# Substitutions in a minibinder against a cupin

A phenylalanine in the C-terminal tail of the target, a cupin from the PVC group, lay against both a strand and the helix of a 69-residue minibinder. Variants of this binder were made one after another, each from the best design so far, here called the working design. All structures and effects on binding described below were computed, not measured.

Target sequence: MSQTYSLIDDAHAQKERFDWGELHWYASGALSAASGLTVGRCILNAKSANPIHYHPNCEEVLHVLSGEIEHYIDGEGWFSMNAGDSITIPVNLKHGARNVGDGDAHLLIAFSSPERQTIGEFE

Starting binder: EINMKPGEFIQVGKFIYVYMEEKYEDGVKKYVFDVYEETDNGLAYSYTLKVKAEKIDDFFAELERKARR

Predicted starting complex, target first:
């Protein structure tokens, strides 16, 4: 079995578009680009938030590339994060992010599974 | 009580809500949907949604509202 690598630039990222922003995926099992990780970029539109959710099969690192956000952690509430800040979110912990700035926020997101599961709850 | 069988689905725009199962968590009955997005390359898993049984009618009403937009 030979070792291979995968090169995916943003133009070829798998993209999901929502009313609050976008997810761009660069590495995952579905992309045949990683066996242990999912890596992408979350783009939050100005004054928008992704829904509260959690990941039952992986932990997440969220790093602010640009913009100003507030991050929610269940049991802790909302707190500010600025460019250069990172948070590691354990498996099953409910969380979310909202953009409090006037422009797009760009967040690097990485998950410890090639098949990231995301669970939301309707409320 | 949900009026769907596992595997049945509701489509709202690009999103397809597939009913998967009912389950109990901490004594609360919930209905579980896997949500897919239609893409140029077919269906892609997006997320899973749990709906408390007491909220199921509200959930369907919300889906209906989204479908009219």
């Amino acid at each position: 079995m030979s070792q291979t690598y995968s090169l995916i630039d943003d133009a070829h990222a798998q993209k999901e578009r929502f009313d609050w922003g976008e997810l761009h995926w660069y590495a995952s099992g579905a992309l045949s680009a990683a066996s242990g990780l999912t890596v992408g970029r979350c783009i939050l539109n100005a004054k928008s938030a992704n829904p509260i959710h959690y990941h039952p099969n992986c932990e997440e690192v969220l790093h602010v590339l640009s913009g100003e956000i507030e991050h929610y952690i269940d049991g802790e509430g909302w707190f500010s994060m600025n460019a250069g800040d990172s948070i590691t979110i354990p498996v099953n912990l409910k969380h979310g992010a909202r953009n409090v700035g006037d422009g797009d926020a760009h967040l690097l997101i990485a998950f410890s599974s090639p098949e990231r599961q995301t669970i939301g709850e309707f409320e | 009580e949900i009026n769907m069988k596992p595997g049945e689905f509701i489509q709202v725009g690009k999103f397809i809500y597939v009913y998967m199962e009912e389950k109990y968590e901490d004594g609360v009955k919930k209905y579980v949907f896997d949500v897919y997005e239609e893409t140029d390359n077919g269906l892609a898993y997006s997320y899973t949604l749990k709906v408390k049984a007491e909220k199921i009618d509200d959930f369907f009403a919300e889906l209906e509202r989204k479908a009219r937009r």

In the starting model, the binder's fourth strand paired with the target's C-terminal segment through backbone hydrogen bonds from binder T48 and K50 to target T118, G120 and F122, the tail phenylalanine. Binder L49, V51, K55, D58, F59 and E62 surrounded that phenylalanine. Nearby, binder F15, E37 and S46 faced a second target strand, which carried E16 and F18.

## The F122 pocket and the E16 contact

The first variant combined V51L, K55Y and F59M, replacing one strand residue and two helix residues that all rested against target F122. It was predicted to bind far worse, and the starting design was kept. The variant could not be placed reliably on the target, so its contacts were unknown. The bulkier leucine and tyrosine may have crowded the pocket, but no single substitution could be blamed.

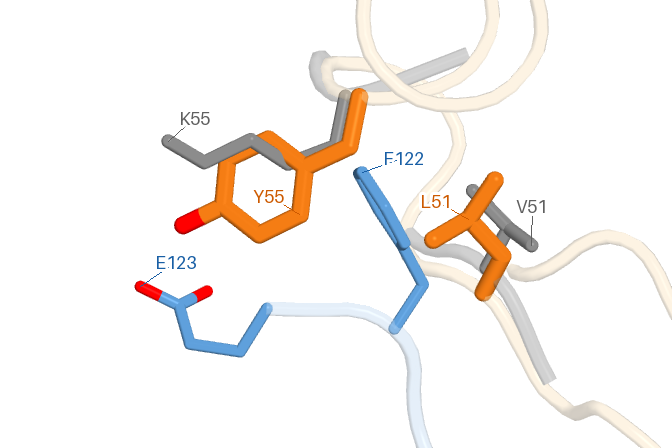
Binder K55Y and V51L near target F122 and E123, with the variant laid onto the earlier pose, old side chains in gray, new ones in orange and target residues in blue. Throughout, dashed lines are the polar contacts of just the one model drawn; the text follows the consensus of the predictions, so the two can differ.

S46Q lengthened a fourth-strand serine that had formed a hydrogen bond with target E16. Predicted affinity was lower, and the serine stayed. The glutamine only grazed target E16 and F18 and made no such bond, which suggested that the short side chain had held its polar group at a more suitable distance.

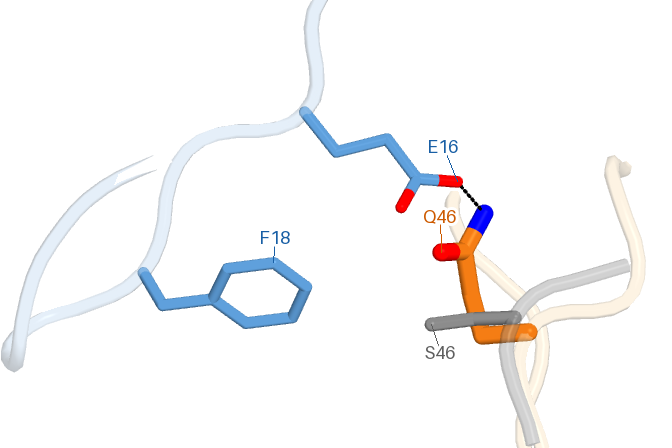
Binder S46Q beside target E16 and F18.

On the helix, K55S shortened a lysine that lay against target F122. Predicted binding was essentially unchanged, and the substitution was not adopted. Serine still touched the ring, so neither the length nor the charge of the lysine appeared to be needed.

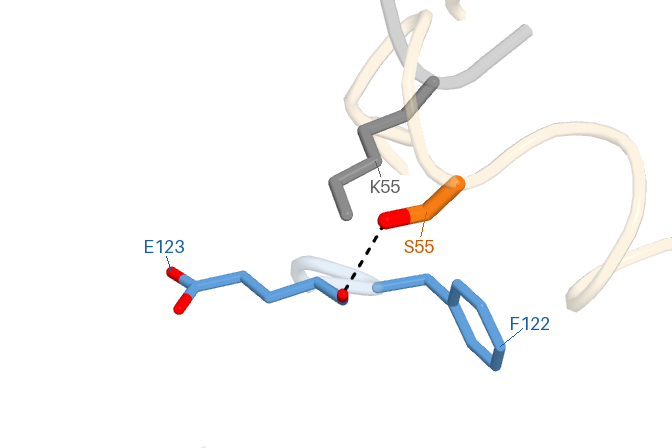
Binder K55S with target F122 and E123.

F59L replaced another helix residue in contact with target F122, exchanging an aromatic ring for a branched aliphatic group. The change was computed to be about neutral, and the working design kept F59. Leucine maintained the contact, although binder L49 no longer reached target G120. Hydrophobic packing seemed sufficient here without a second ring.

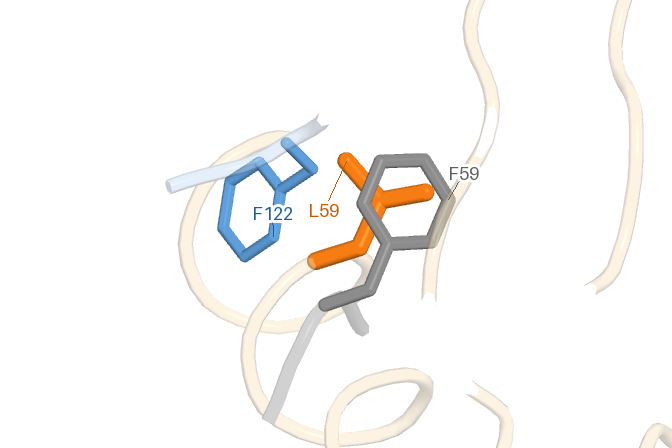
Binder F59L next to target F122.

## Side chains facing the two target strands

E37D removed one methylene from a third-strand glutamate that sat close to the like charge of target E16. This variant was predicted to bind better and became the working design. The aspartate was still near the target glutamate, so the contacts did not explain the gain, although a shorter side chain may have eased the repulsion.

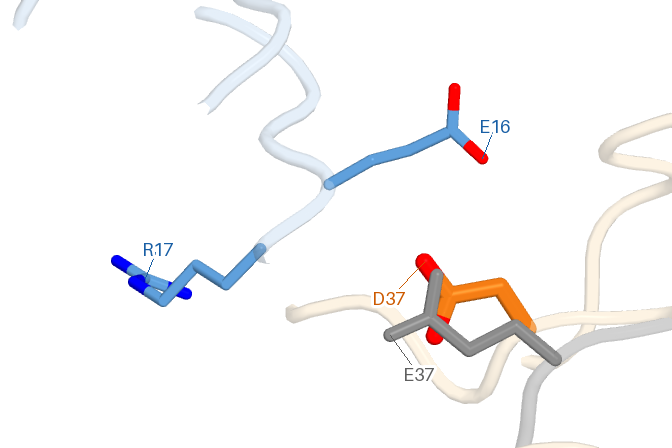
Binder E37D near target E16 and R17.

K50L altered the paired strand, where the lysine had leaned on target I119 and formed a hydrogen bond with target Y54. Predicted affinity was higher, and L50 was carried forward with D37. Leucine gave up that bond but kept the backbone pairing and lay against both I119 and E121 of the target. Binder K30 also settled against target E121, while binder L49 lost its contact with target G120. The added nonpolar packing probably outweighed the lost hydrogen bond.

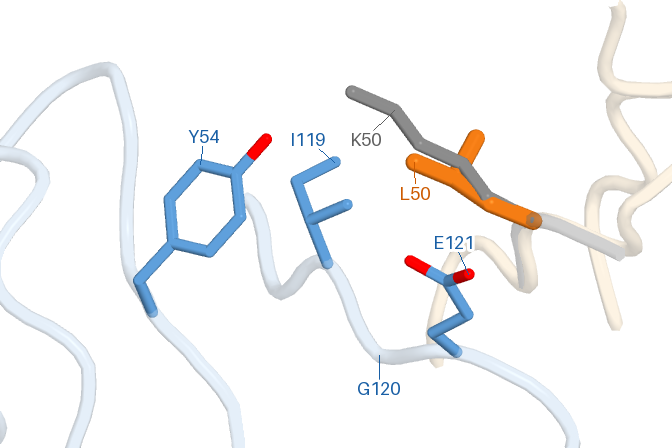
Binder K50L among target Y54, I119, G120 and E121.

## Along the paired strand

D37E, L49D and K55R were introduced together. Binder D37 had been near target E16, L49 had touched target E121 and F122, and K55 had also met target F122. The combination was computed to be unfavorable and was set aside. Binder E37 remained near the like charge and R55 still touched the ring, but D49 traded its packing for a hydrogen bond to the target F122 backbone. Elsewhere, binder Y45 and K52 gained contacts with target Q117 and E121, respectively, and binder F15 parted from target F18. Either the charge in the pocket or the reversal of E37D could have been responsible.

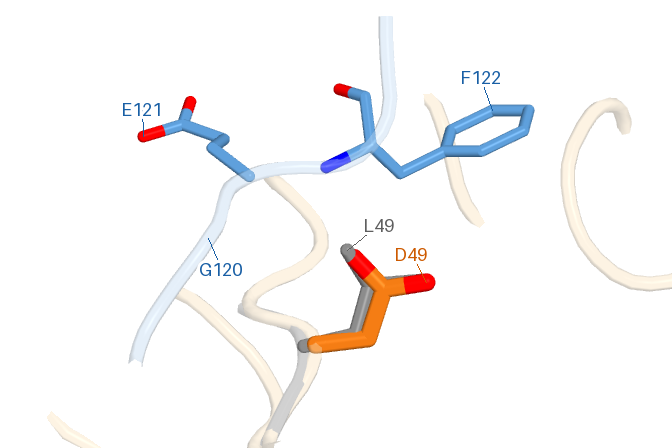
Binder L49D beside target G120, E121 and F122.

Y45D replaced a tyrosine that had been hydrogen bonded to the backbone of target T118. Predicted affinity was much lower, so Y45 was retained. The aspartate formed a salt bridge with target R116, and binder L43 and Y47 picked up contacts with target Q14 and G120. However, binder F15 lost target F18, and binder S46 and D37 both lost their interactions with target E16. The binder appeared to have shifted along the site, at a cost that the new salt bridge did not repay.

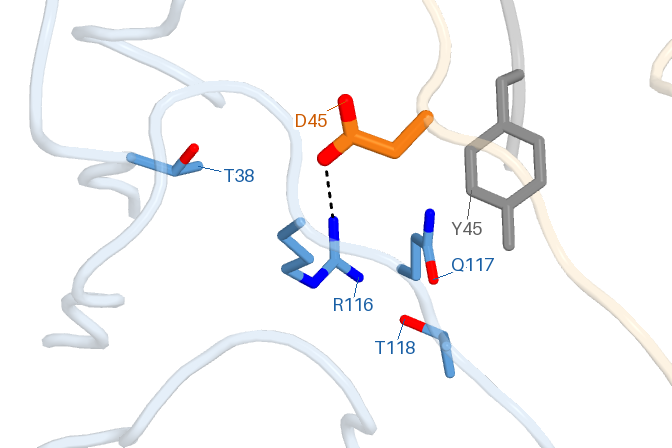
Binder Y45D with target T38, R116, Q117 and T118.

## The target surface from K15 to D19

The next variant carried F15W, D37Y and R69Q. In the working design, F15 touched target F18, D37 lay near target E16, and the terminal R69 formed a salt bridge with target D19. The variant was predicted to bind better, and all three substitutions entered the working design. Binder W15 covered target E16 and F18 and formed a hydrogen bond with the target R17 backbone, while Y37 lay across target K15 and E16. Binder Q69 made no lasting contact, but K66 took over the salt bridge and Y47 reached target F18. Broader aromatic packing and removal of a repulsive charge were plausible causes, though their shares could not be separated.

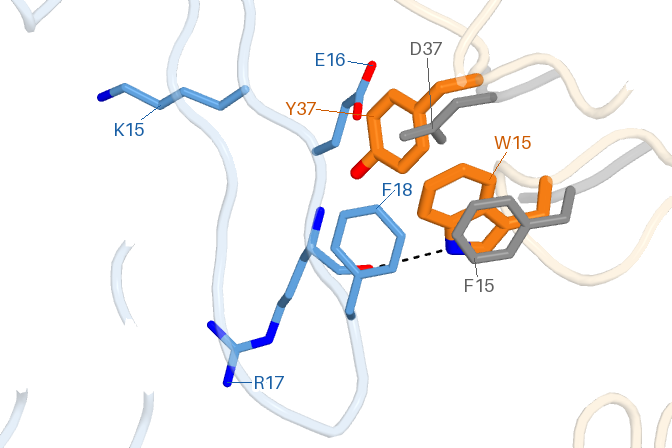
Binder F15W and D37Y facing target K15, E16, R17 and F18.

Y37E put a glutamate in place of the tyrosine that lay across target K15 and E16. The substitution was computed to be unfavorable and was not kept. A negative charge again faced target E16. Binder W15 lost its backbone hydrogen bond, and binder T39 and Y47 lost contact with target Q14 and F18, respectively. Together with the earlier results, this pointed to charge repulsion as a likely cost at binder position 37.

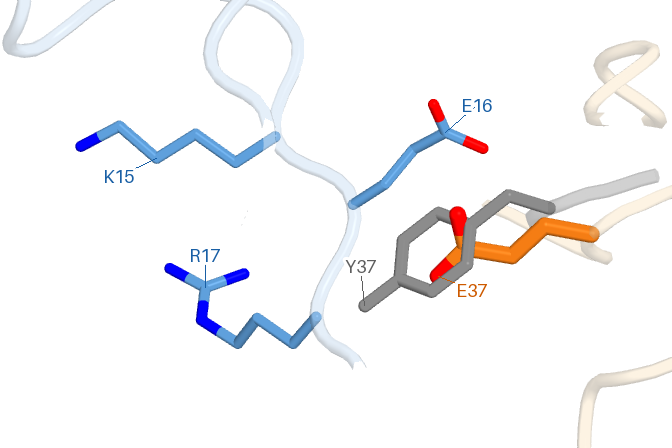
Binder Y37E near target K15, E16 and R17.

## The target segment from I119 to F122

Y37F, T39N and L50Q were then combined. Binder Y37 had touched target K15 and E16, T39 had touched target Q14, and L50 had spanned target I119 and E121. This variant was predicted to bind worse, leaving the working design unchanged. Of those side-chain contacts, F37 kept only target E16, N39 kept target Q14, and Q50 kept only target I119. Binder K52 gained a salt bridge with target E121, but the packing of binder K30 on that residue and the W15 hydrogen bond disappeared. Reduced nonpolar contact at position 50 was one possible cause, and loss of the tyrosine hydroxyl was another.

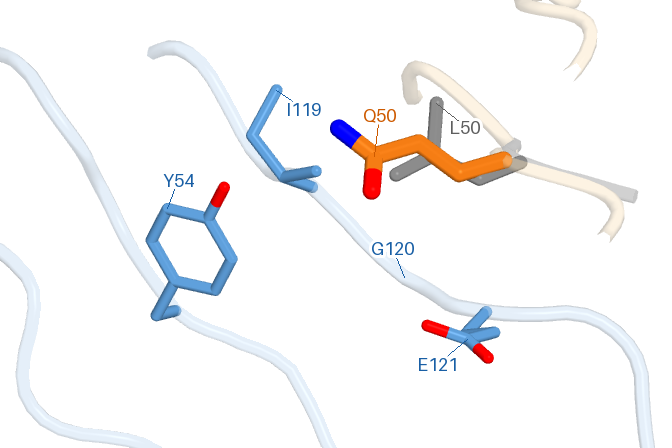
Binder L50Q among target Y54, I119, G120 and E121.

L50A, made alone, cut the leucine spanning target I119 and E121 back to a methyl group. Predicted affinity was lower, and L50 stayed. Alanine preserved the backbone hydrogen bonds but reached neither side chain, and binder K30 and Y47 lost their packing against target E121 and F18. The side chain at this position therefore seemed to add something beyond strand pairing.

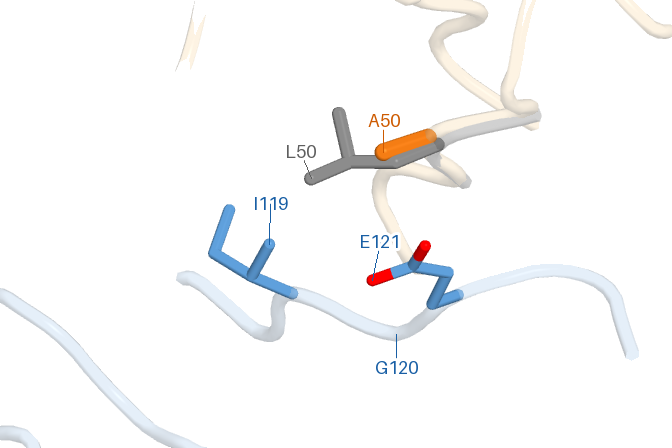
Binder L50A beside target I119, G120 and E121.

F59P placed a proline where the helix phenylalanine had met target F122. The variant was predicted to bind worse and was discarded. Proline had no stable contact with the target, and binder L63 and K66 met the ring instead. The W15 hydrogen bond was lost, as was the packing of binder K30 and Y47 on target E121 and F18. Because leucine had been tolerated here, the likely causes were reduced hydrophobic bulk and distortion of the helix by proline, which lacks a backbone amide hydrogen.

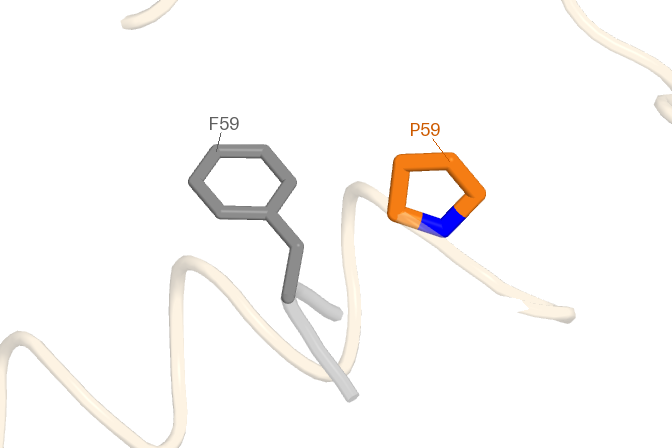
Binder F59P, with the old binder laid onto the new pose and no target residue close enough to be drawn.

## The periphery and the binder's sheet

K5E, V28I and N41Q changed two loop residues and one third-strand residue, none of which had been in consistent contact with the target. Predicted affinity was about the same, and the set was not adopted. The new side chains also stayed clear of the target, which probably accounted for the lack of effect.

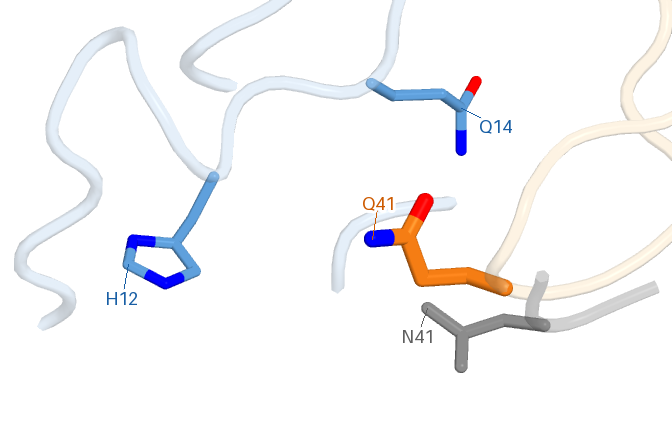
Binder N41Q with target H12 and Q14.

Y37M exchanged the tyrosine on target K15 and E16 for a flexible, uncharged side chain. It was predicted to bind about as well, and Y37 remained in the working design. Methionine touched only target E16, and binder Y45 gained a contact with target Q117. The same W15, T39 and Y47 interactions were lost as with Y37E, this time without a penalty. That comparison suggested that the glutamate's charge had mattered more than those contacts or the aromatic ring.

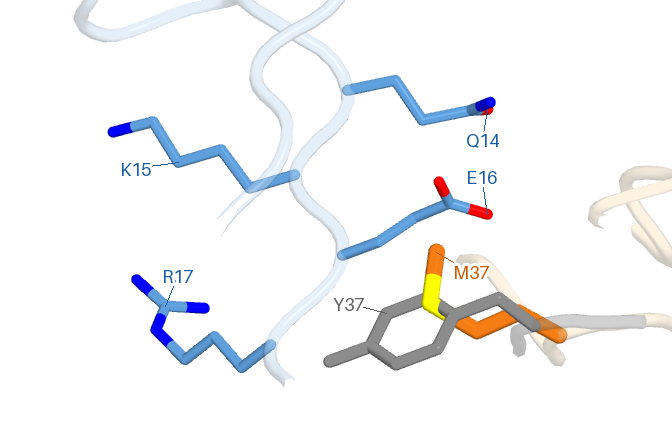
Binder Y37M facing target Q14, K15, E16 and R17.

Another variant combined W15F, Y24E and L50K. Binder W15 had engaged target E16, F18 and the R17 backbone, Y24 had made no lasting contact, and L50 had covered target I119 and E121. The net effect was computed to be roughly neutral, and the working design stood. Binder F15 touched only target F18, while K50 kept target I119, lost target E121 and regained the hydrogen bond to target Y54. Binder Y37 now bonded to the target R17 backbone, perhaps compensating for the tryptophan. The contacts did not fully explain the result, but it suggested that leucine's earlier advantage over lysine either depended on context or was offset here.

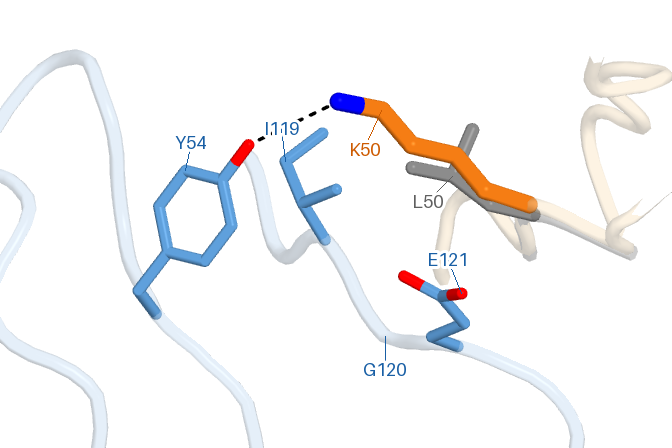
Binder L50K among target Y54, I119, G120 and E121.

## The interface as a whole

The best design carried F15W, E37Y, K50L and R69Q relative to the starting binder. It was predicted to bind far better than the start, and its interface was modelled with confidence.

Final binder: EINMKPGEFIQVGKWIYVYMEEKYEDGVKKYVFDVYYETDNGLAYSYTLLVKAEKIDDFFAELERKARQ

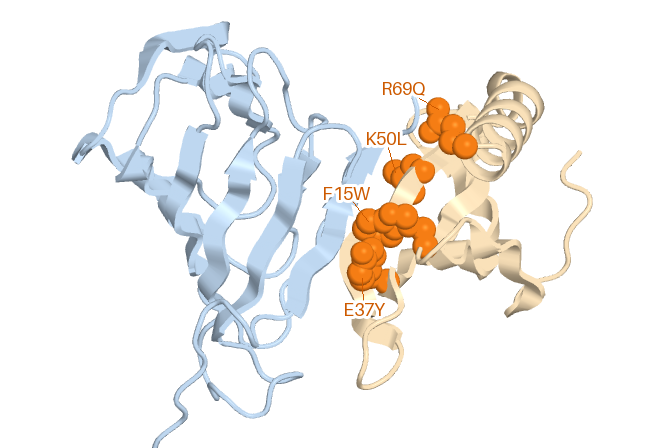
The final complex, with the target in pale blue, the binder in pale orange and side chains that differ from the start as orange spheres.

The predictions favored a binder that paired a strand with target T118, G120 and F122 through the backbone of positions 48 and 50. Position 50 called for a side chain long enough to reach target I119, and leucine did better than lysine or alanine in single substitutions. On the same strand, tyrosine at 45 and serine at 46 supplied hydrogen bonds to target T118 and E16, while binder K30 formed a salt bridge with target E121.

Around target F122, the models favored a hydrophobic pocket built from binder L49, V51 and either phenylalanine or leucine at 59, with position 55 accepting lysine or serine. Opposite target K15 to F18, they favored a sizeable uncharged residue at 37, such as tyrosine or methionine, alongside an aromatic residue at 15. They argued against an acidic residue at 37, aspartate at 45, glutamine at 46, alanine at 50 and proline at 59. On the evidence of combined substitutions only, they also argued against aspartate at 49 and against reshaping several walls of the F122 pocket at once.